Computed variants of a nanobody against a CopG family transcriptional regulator

The target is a CopG family transcriptional regulator from the Parcubacteria group, possibly a single domain of the full protein.

Target sequence: MDKVHLATITILIKDRQSHAKDVNQLLTDNGHLIMARLGVNVQKSCVEHCTGLITIAVEATATEISRLTKELDDLYGIVAKSSVVTD

Starting nanobody, numbered sequentially along the chain: EVQLVESGGGLVQAGGSLGLSCSASGLTFSEYNMGWYRQAPGKQREFVARINYGGITWYADTVKGRFTISRDNAKNTVYLQMNSLKPEDTAVYYCSSSRLGRPLYWGQGTLVTVSS

Every statement about binding in this note rests on computed interface scores and modelled structures, not on laboratory measurement.

The first trial made one edit to the starting design, N52R in CDR2. The binder's Asn52 had no lasting contact with the target. Its neighbor Arg50 lay against target His32 and formed a salt bridge with target Glu59. Basically, N52R was predicted to push binding downward, so Asn52 was kept. The model gave no dependable placement for the variant, and hence no contacts for Arg52. A plausible reason is repulsion between two positive side chains, Arg50 and Arg52, close together in one loop.

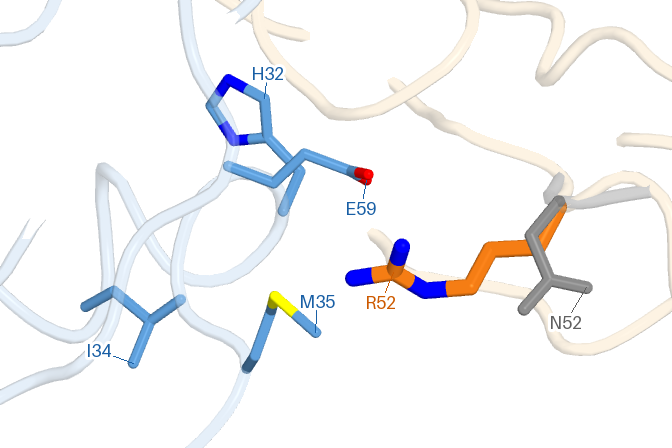
Close-up of N52R laid onto the earlier design's pose, with the old side chain gray, the new one orange and target residues His32, Ile34, Met35 and Glu59 blue. Dashes in these pictures mark polar contacts in a single prediction; the discussion ignores those that don't recur across predictions.

The second trial tested R102E in CDR3, again on the starting design. The binder's Arg102 paired with target Val4, backbone to backbone. With R102E included, the binder was expected to outbind the best design so far, and Glu102 was carried forward. The backbone pairing with Val4 was unchanged, so the listed contacts do not account for the gain. Charge may: target Lys3 is next to Val4 in the chain, and an acidic side chain should suit that neighborhood better than a basic one.

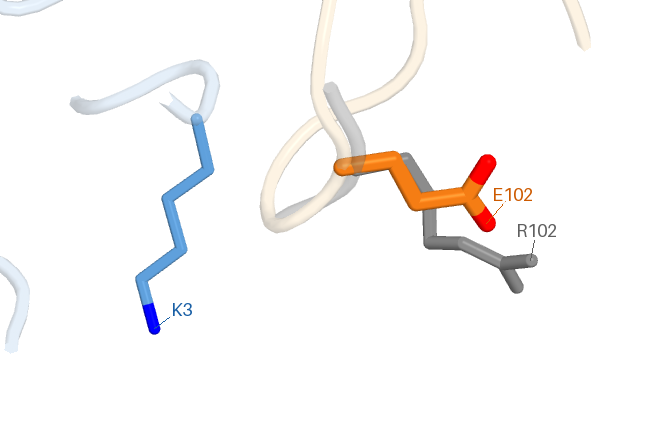
Close-up of R102E with target residue Lys3.

The third trial tested L100F in CDR3. Leu100 of the binder rested against target Val4, His5 and Leu6, a largely hydrophobic strand. Binding-wise, the L100F variant was predicted to be severely impaired, and Leu100 stayed. No reliable pose came back, so the fate of those contacts is unknown. Phe is also hydrophobic, which points to size: the ring was probably too large for the space Leu had filled.

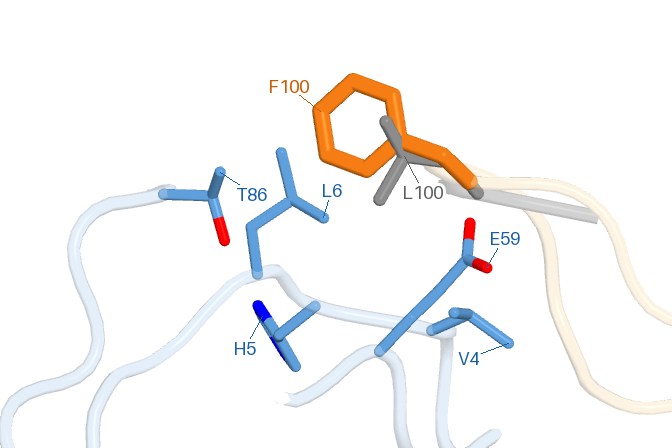
Close-up of L100F with target residues Val4, His5, Leu6, Glu59 and Thr86.

The next trial joined W58F in CDR2 to G101I in CDR3. The side chain of the binder's Trp58 hydrogen-bonded to the backbone of target Gly31 and lay over Gly31 and His32. Gly101 paired with target Val4 through its backbone. Basically, W58F/G101I was predicted to push binding sharply downward, and neither edit was kept. The model did not settle on a pose. Phe keeps an aromatic ring but cannot make Trp's hydrogen bond, which may explain part of the loss, although the trial does not separate the two edits.

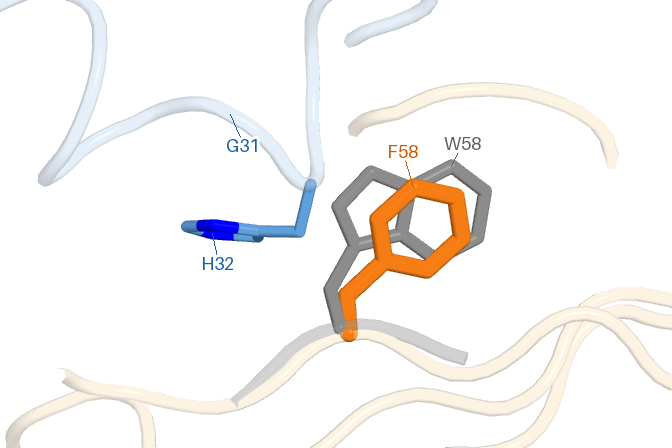
Close-up of W58F laid onto the earlier design's pose, with target residues Gly31 and His32.

The fifth trial changed three CDR3 positions at once, S98G/R99F/L104F. In the best design so far, Ser98 and Arg99 only grazed target Val4, while Leu104 sat against target Thr61. With these edits included, the binder was expected to fall far behind the best design so far, and all three were dropped. The variant had no trustworthy placement. Two added aromatic rings may have been too bulky for the loop, but no single edit can be blamed.

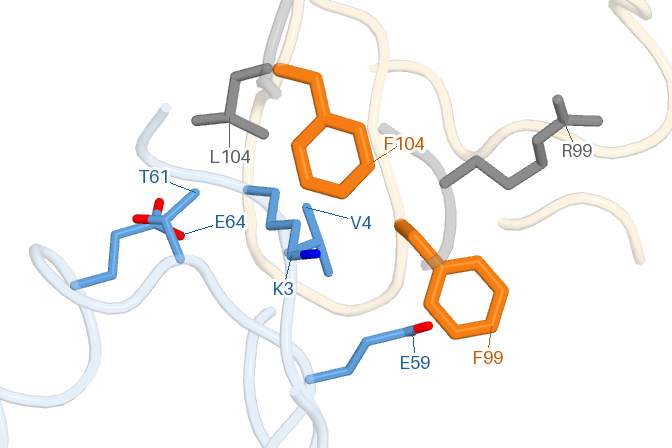
Close-up of R99F and L104F laid onto the earlier design's pose, with target residues Lys3, Val4, Glu59, Thr61 and Glu64.

The sixth trial combined R99Y and G101W, also in CDR3. Arg99 had a marginal contact with target Val4, and Gly101 held its backbone pairing with the same residue. Binding-wise, the R99Y/G101W variant was predicted to be badly impaired, and the best design so far was unchanged. Again the model offered no firm pose. Trp is the largest side chain and Gly has none, so crowding at position 101 is a reasonable suspicion, with the share of R99Y unresolved.

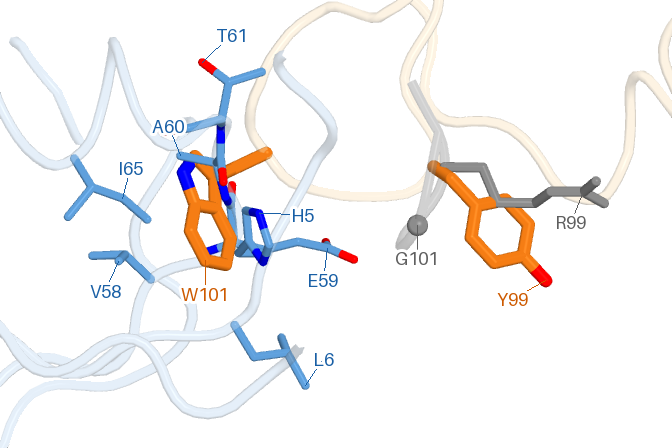
Close-up of R99Y and G101W laid onto the earlier design's pose, with target residues His5, Leu6, Val58, Glu59, Ala60, Thr61 and Ile65.

The seventh trial tested R50Y/L100P/G101Y, one edit in CDR2 and two in CDR3. The side chain of Arg50 hydrogen-bonded to the backbone of target His32 and lay against that residue. Leu100 covered target Val4, His5 and Leu6, and Gly101 paired with Val4. Basically, R50Y/L100P/G101Y was predicted to push binding steeply downward, and none of it was retained. The predicted complex was too uncertain to read contacts from. Three contacting positions changed together, so the cause cannot be assigned; the bulk of Tyr at a Gly position is one candidate.

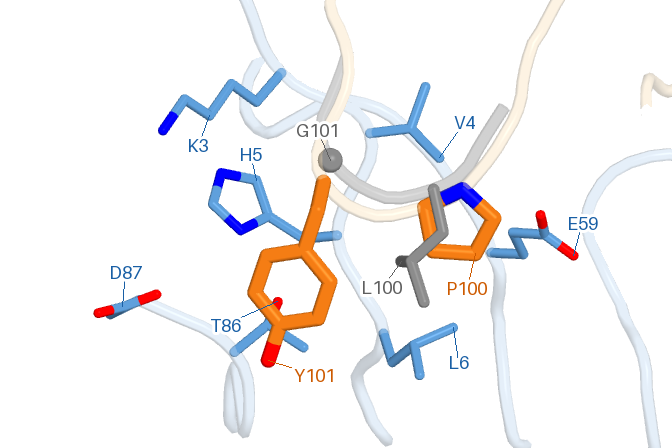
Close-up of L100P and G101Y with target residues Lys3, Val4, His5, Leu6, Glu59, Thr86 and Asp87.

The eighth trial paired S98T with L100A in CDR3. Ser98 brushed target Val4, and Leu100 was set against Val4, His5 and Leu6. As long as S98T/L100A was included, the binder was expected to underperform the best design so far by a wide margin, so both edits were rejected. Here contacts could be read. Thr98 rested on Val4, while Ala100 kept only Leu6 and made a backbone hydrogen bond to target Glu59. Elsewhere, the binder's Asn33 hydrogen-bonded to Glu59, Leu104 paired with target Asp2 through backbones, and Tyr105 met target Met1. These additions did not rescue the prediction, probably because Ala is too small to replace Leu's hydrophobic surface.

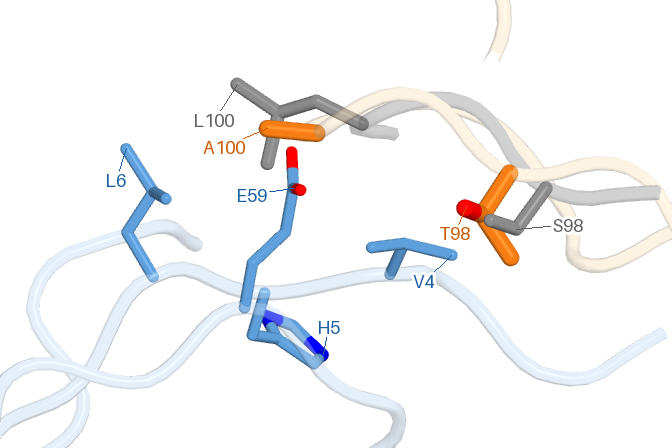
Close-up of S98T and L100A with target residues Val4, His5, Leu6 and Glu59.

The ninth trial tested L100M/E102G in CDR3. Leu100 made its contacts with target Val4, His5 and Leu6, and Glu102 paired with Val4 by backbone. Binding-wise, the L100M/E102G variant was predicted to be heavily impaired, and Leu100 and Glu102 remained. The model reached no confident arrangement. Gly102 has no negative charge to set near target Lys3, which may have contributed, but the effect of Met100 is not separated from it.

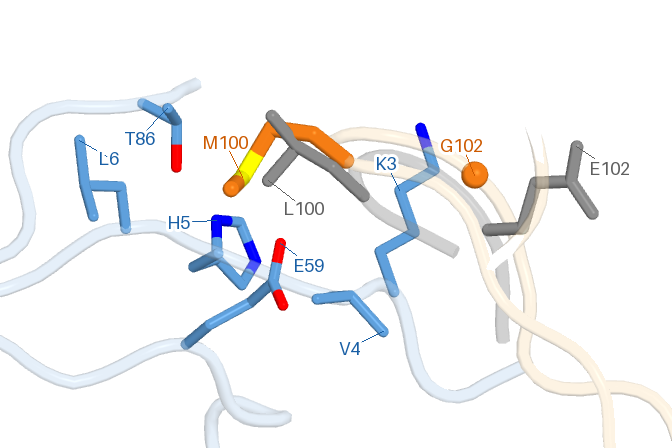
Close-up of L100M and E102G with target residues Lys3, Val4, His5, Leu6, Glu59 and Thr86.

The tenth trial joined N33F in CDR1 to L104A in CDR3. Asn33 was at the edge of contact with target Glu59, and Leu104 lay against target Thr61. Basically, N33F/L104A was predicted to push binding far downward, and both edits were discarded. No usable pose resulted. Replacing polar Asn with a hydrophobic ring near acidic Glu59 is a poor chemical match and a possible cause, though L104A may also have mattered.

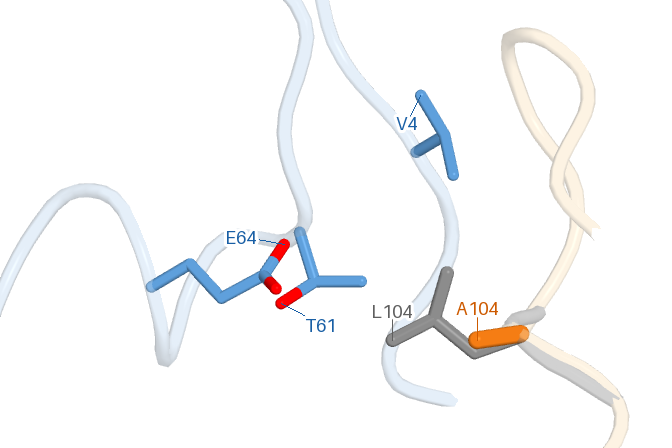
Close-up of L104A laid onto the earlier design's pose, with target residues Val4, Thr61 and Glu64.

The eleventh trial tested S98H/L100I/E102G in CDR3. Ser98 had its slight contact with target Val4, Leu100 covered Val4, His5 and Leu6, and Glu102 paired with Val4. With the three edits included, the binder was expected to trail the best design so far by a large margin, and none was adopted. The model could not place the variant with confidence. Ile is as hydrophobic as Leu but branched differently, so shape may matter at position 100; the accompanying edits leave this open.

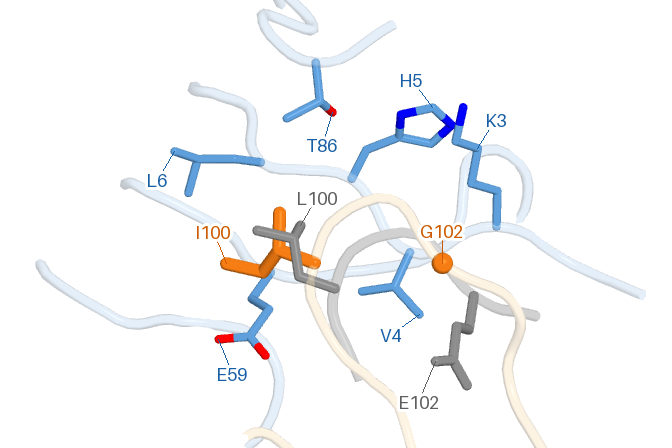
Close-up of L100I and E102G with target residues Lys3, Val4, His5, Leu6, Glu59 and Thr86.

The twelfth trial made the single edit L104V in CDR3, where Leu104 sat against target Thr61. Binding-wise, the L104V variant was predicted to be essentially unchanged, and Leu104 was kept for the time being. Val104 made only light contact with target Asp2, Val4 and Thr61. Both residues are hydrophobic and differ modestly in size, which probably explains the tolerance.

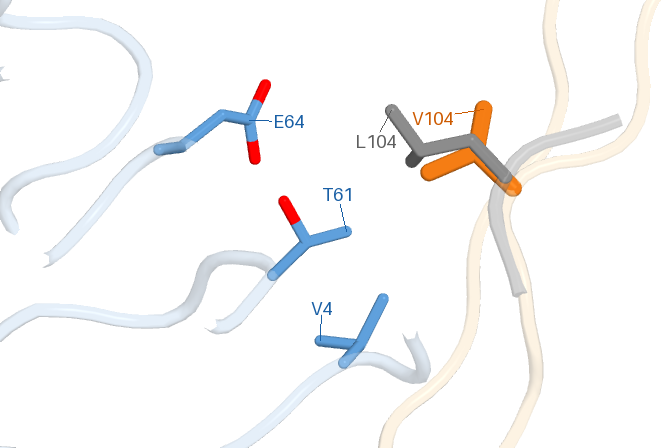
Close-up of L104V with target residues Val4, Thr61 and Glu64.

The thirteenth trial tested S98A/R99W/L100M in CDR3. Ser98 and Arg99 each touched target Val4 lightly, and Leu100 made the main contact with Val4, His5 and Leu6. Basically, S98A/R99W/L100M was predicted to push binding strongly downward, and the best design so far stood. The model returned no pose worth interpreting. Trp99 brings considerable bulk to a lightly contacting position, a possible cause that the other two edits obscure.

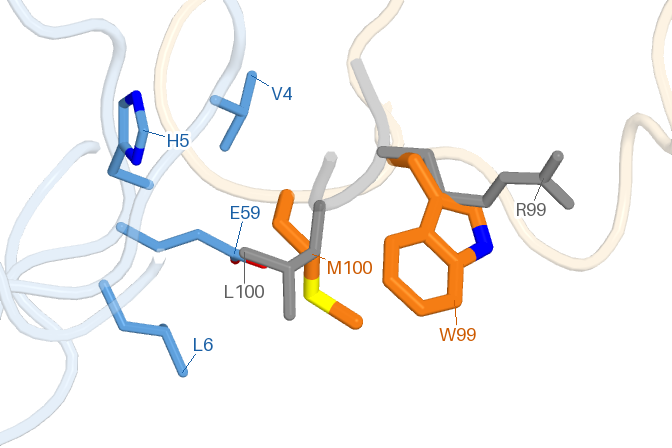
Close-up of R99W and L100M laid onto the earlier design's pose, with target residues Val4, His5, Leu6 and Glu59.

The fourteenth trial combined G101V and P103D in CDR3. Gly101 paired with target Val4 by backbone, and Pro103 rested on target Met1. As long as G101V/P103D was included, the binder was expected to underperform the best design so far severely, and both edits were dropped. The predicted pose was again unreliable. Asp103 would put a charge where Pro had met hydrophobic Met1, a likely mismatch, but Val101 may be equally responsible.

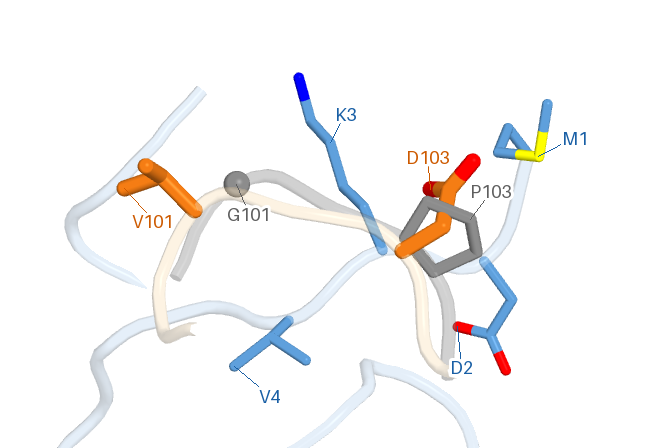
Close-up of G101V and P103D laid onto the earlier design's pose, with target residues Met1, Asp2, Lys3 and Val4.

The fifteenth trial tested S98R/P103R/L104V in CDR3. Ser98 had little contact with target Val4, Pro103 lay on target Met1, and Leu104 lay on target Thr61. Binding-wise, the S98R/P103R/L104V variant was predicted to be improved, and all three edits were carried forward. Arg98 formed a salt bridge with target Glu64, Arg103 still covered Met1, and Val104 made light contacts with Asp2, Val4 and Thr61. Since L104V alone had made little difference, the new charge pairing at Glu64 is the likelier source, although P103R was not isolated.

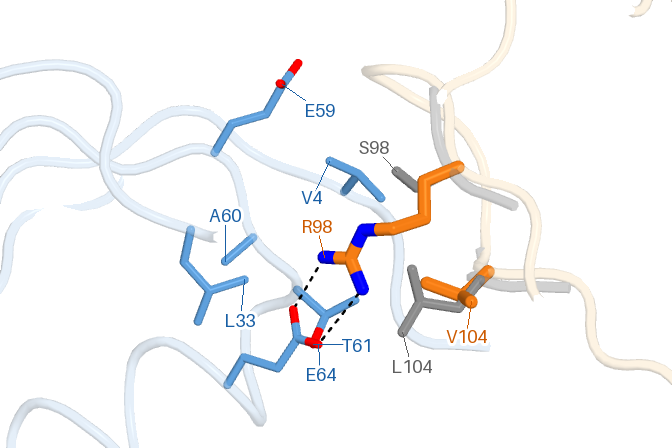
Close-up of S98R and L104V with target residues Val4, Leu33, Glu59, Ala60, Thr61 and Glu64.

The sixteenth trial returned to CDR2 with R50T/N52R. Arg50's side chain hydrogen-bonded to the backbone of target His32 and lay against that residue; Asn52 had no steady contact. Basically, R50T/N52R was predicted to push binding upward, and both edits joined the best design so far. Thr50 still rested on His32, and Arg52 formed a salt bridge with target Glu59. Trp58 exchanged its hydrogen bond to the Gly31 backbone for one to the Thr28 backbone, and also lay against Thr28. N52R alone had been unfavorable in the starting design, so removing the positive charge at position 50 probably let Arg52 serve Glu59.

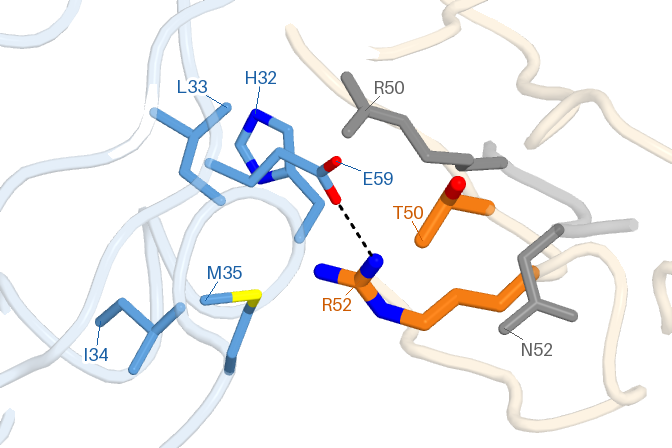
Close-up of R50T and N52R with target residues His32, Leu33, Ile34, Met35 and Glu59.

The seventeenth trial made the single edit R98G in CDR3, where Arg98 held its salt bridge with target Glu64. With R98G included, the binder was expected to underperform the best design so far, and Arg98 was retained. Gly98 had no steady contact, while Asn33 gained a hydrogen bond to target Glu59. That gain evidently did not compensate for the lost charge pairing, the probable reason for the decline.

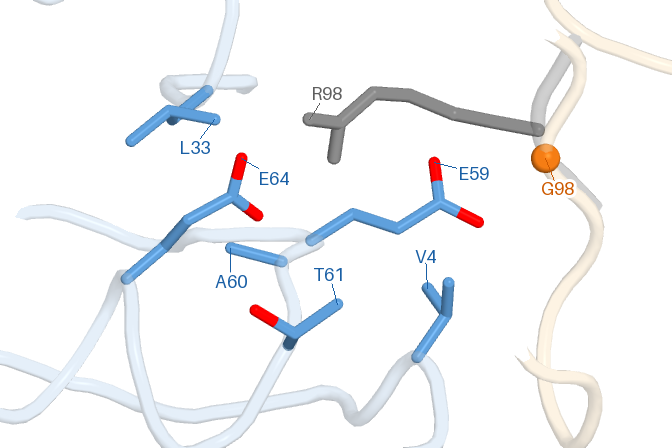
Close-up of R98G with target residues Val4, Leu33, Glu59, Ala60, Thr61 and Glu64.

The eighteenth trial tested R98H/E102S in CDR3. Arg98 bridged to target Glu64, and Glu102 paired with target Val4 by backbone. Binding-wise, the R98H/E102S variant was predicted to be greatly impaired, and neither edit was kept. His98 lay against Val4 and Glu59 and its side chain hydrogen-bonded to the Glu59 backbone; Ser102 preserved the Val4 pairing, and Asn33 hydrogen-bonded to Glu59. The contacts alone do not show why the loss was so large. Loss of the Glu64 salt bridge, together with the negative charge near Lys3, is a plausible contributor.

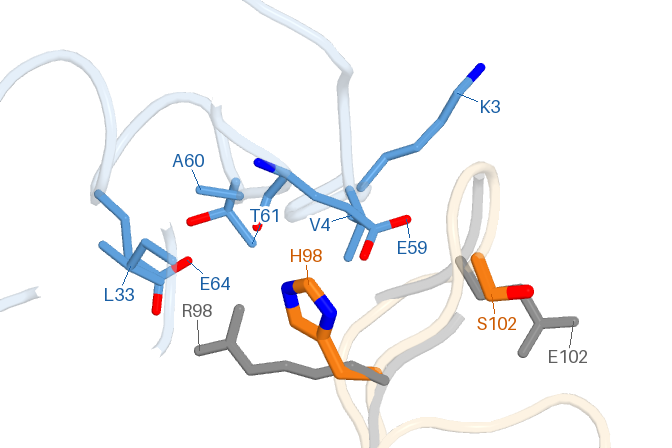
Close-up of R98H and E102S with target residues Lys3, Val4, Leu33, Glu59, Ala60, Thr61 and Glu64.

The nineteenth trial tested R52N in CDR2 with E102R in CDR3. Arg52 held a salt bridge with target Glu59, and Glu102 paired with target Val4. Basically, R52N/E102R was predicted to push binding downward, and the best design so far was retained. Asn52 made no steady contact, and Trp58 lost its hydrogen bond and packing at Thr28. Arg102 kept the Val4 pairing, Leu100 reached Glu59, and Val104 paired with Asp2 by backbone. The likely reason is charge, with the Glu59 salt bridge gone and a positive side chain back near Lys3.

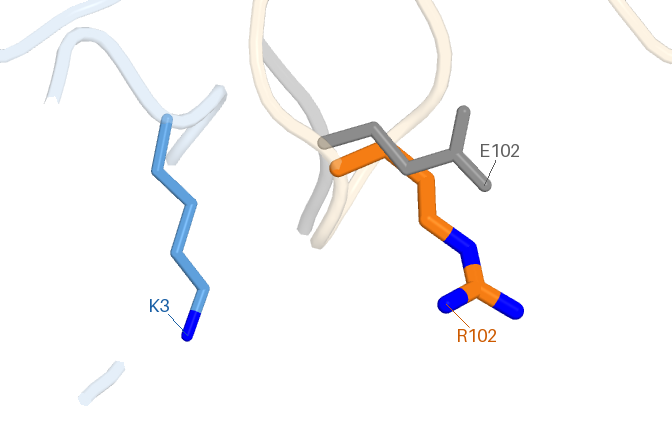
Close-up of E102R with target residue Lys3.

The overall best was therefore the design reached with R50T/N52R, which also carries R102E, S98R, P103R and L104V. It was predicted to bind far better than the starting design, with moderate confidence in its modelled interface.

Final design: EVQLVESGGGLVQAGGSLGLSCSASGLTFSEYNMGWYRQAPGKQREFVATIRYGGITWYADTVKGRFTISRDNAKNTVYLQMNSLKPEDTAVYYCSSRRLGERVYWGQGTLVTVSS

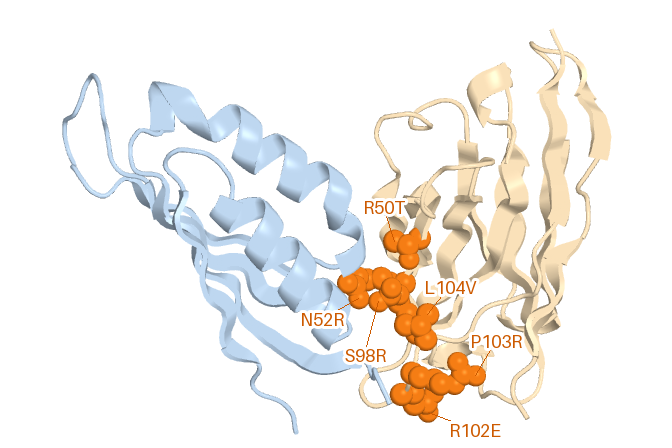
The whole final complex, with the target pale blue, the binder pale orange and the side chains that differ from the start shown as orange spheres.

Taken together, the predictions favor a binder that matches this target's charges around a compact hydrophobic contact. At position 100, Leu against target Val4, His5 and Leu6 was preferred; Phe alone was far worse, and Ala, Pro, Met and Ile all failed in combinations. Gly101 pairs with Val4, and every larger residue tried there accompanied a large loss, though never as a lone edit. Position 102 favors an acidic side chain, probably because of Lys3; Arg was weaker there, while Gly and Ser were tested only alongside other edits.

Arg98 is favored for Glu64, as its removal alone indicated. Arg52 is favored for Glu59 when position 50 is small and uncharged, but not in the starting design, where Arg50 was present. Trp58 appears worth keeping for its contacts around Thr28, Gly31 and His32, although its only replacement was tested together with G101I. Position 104 tolerates Leu or Val. The predictions advise against bulk at 101, against aromatic residues at 99, with the caveat that these always came with other edits, and against giving up the charges at 52, 98 and 102.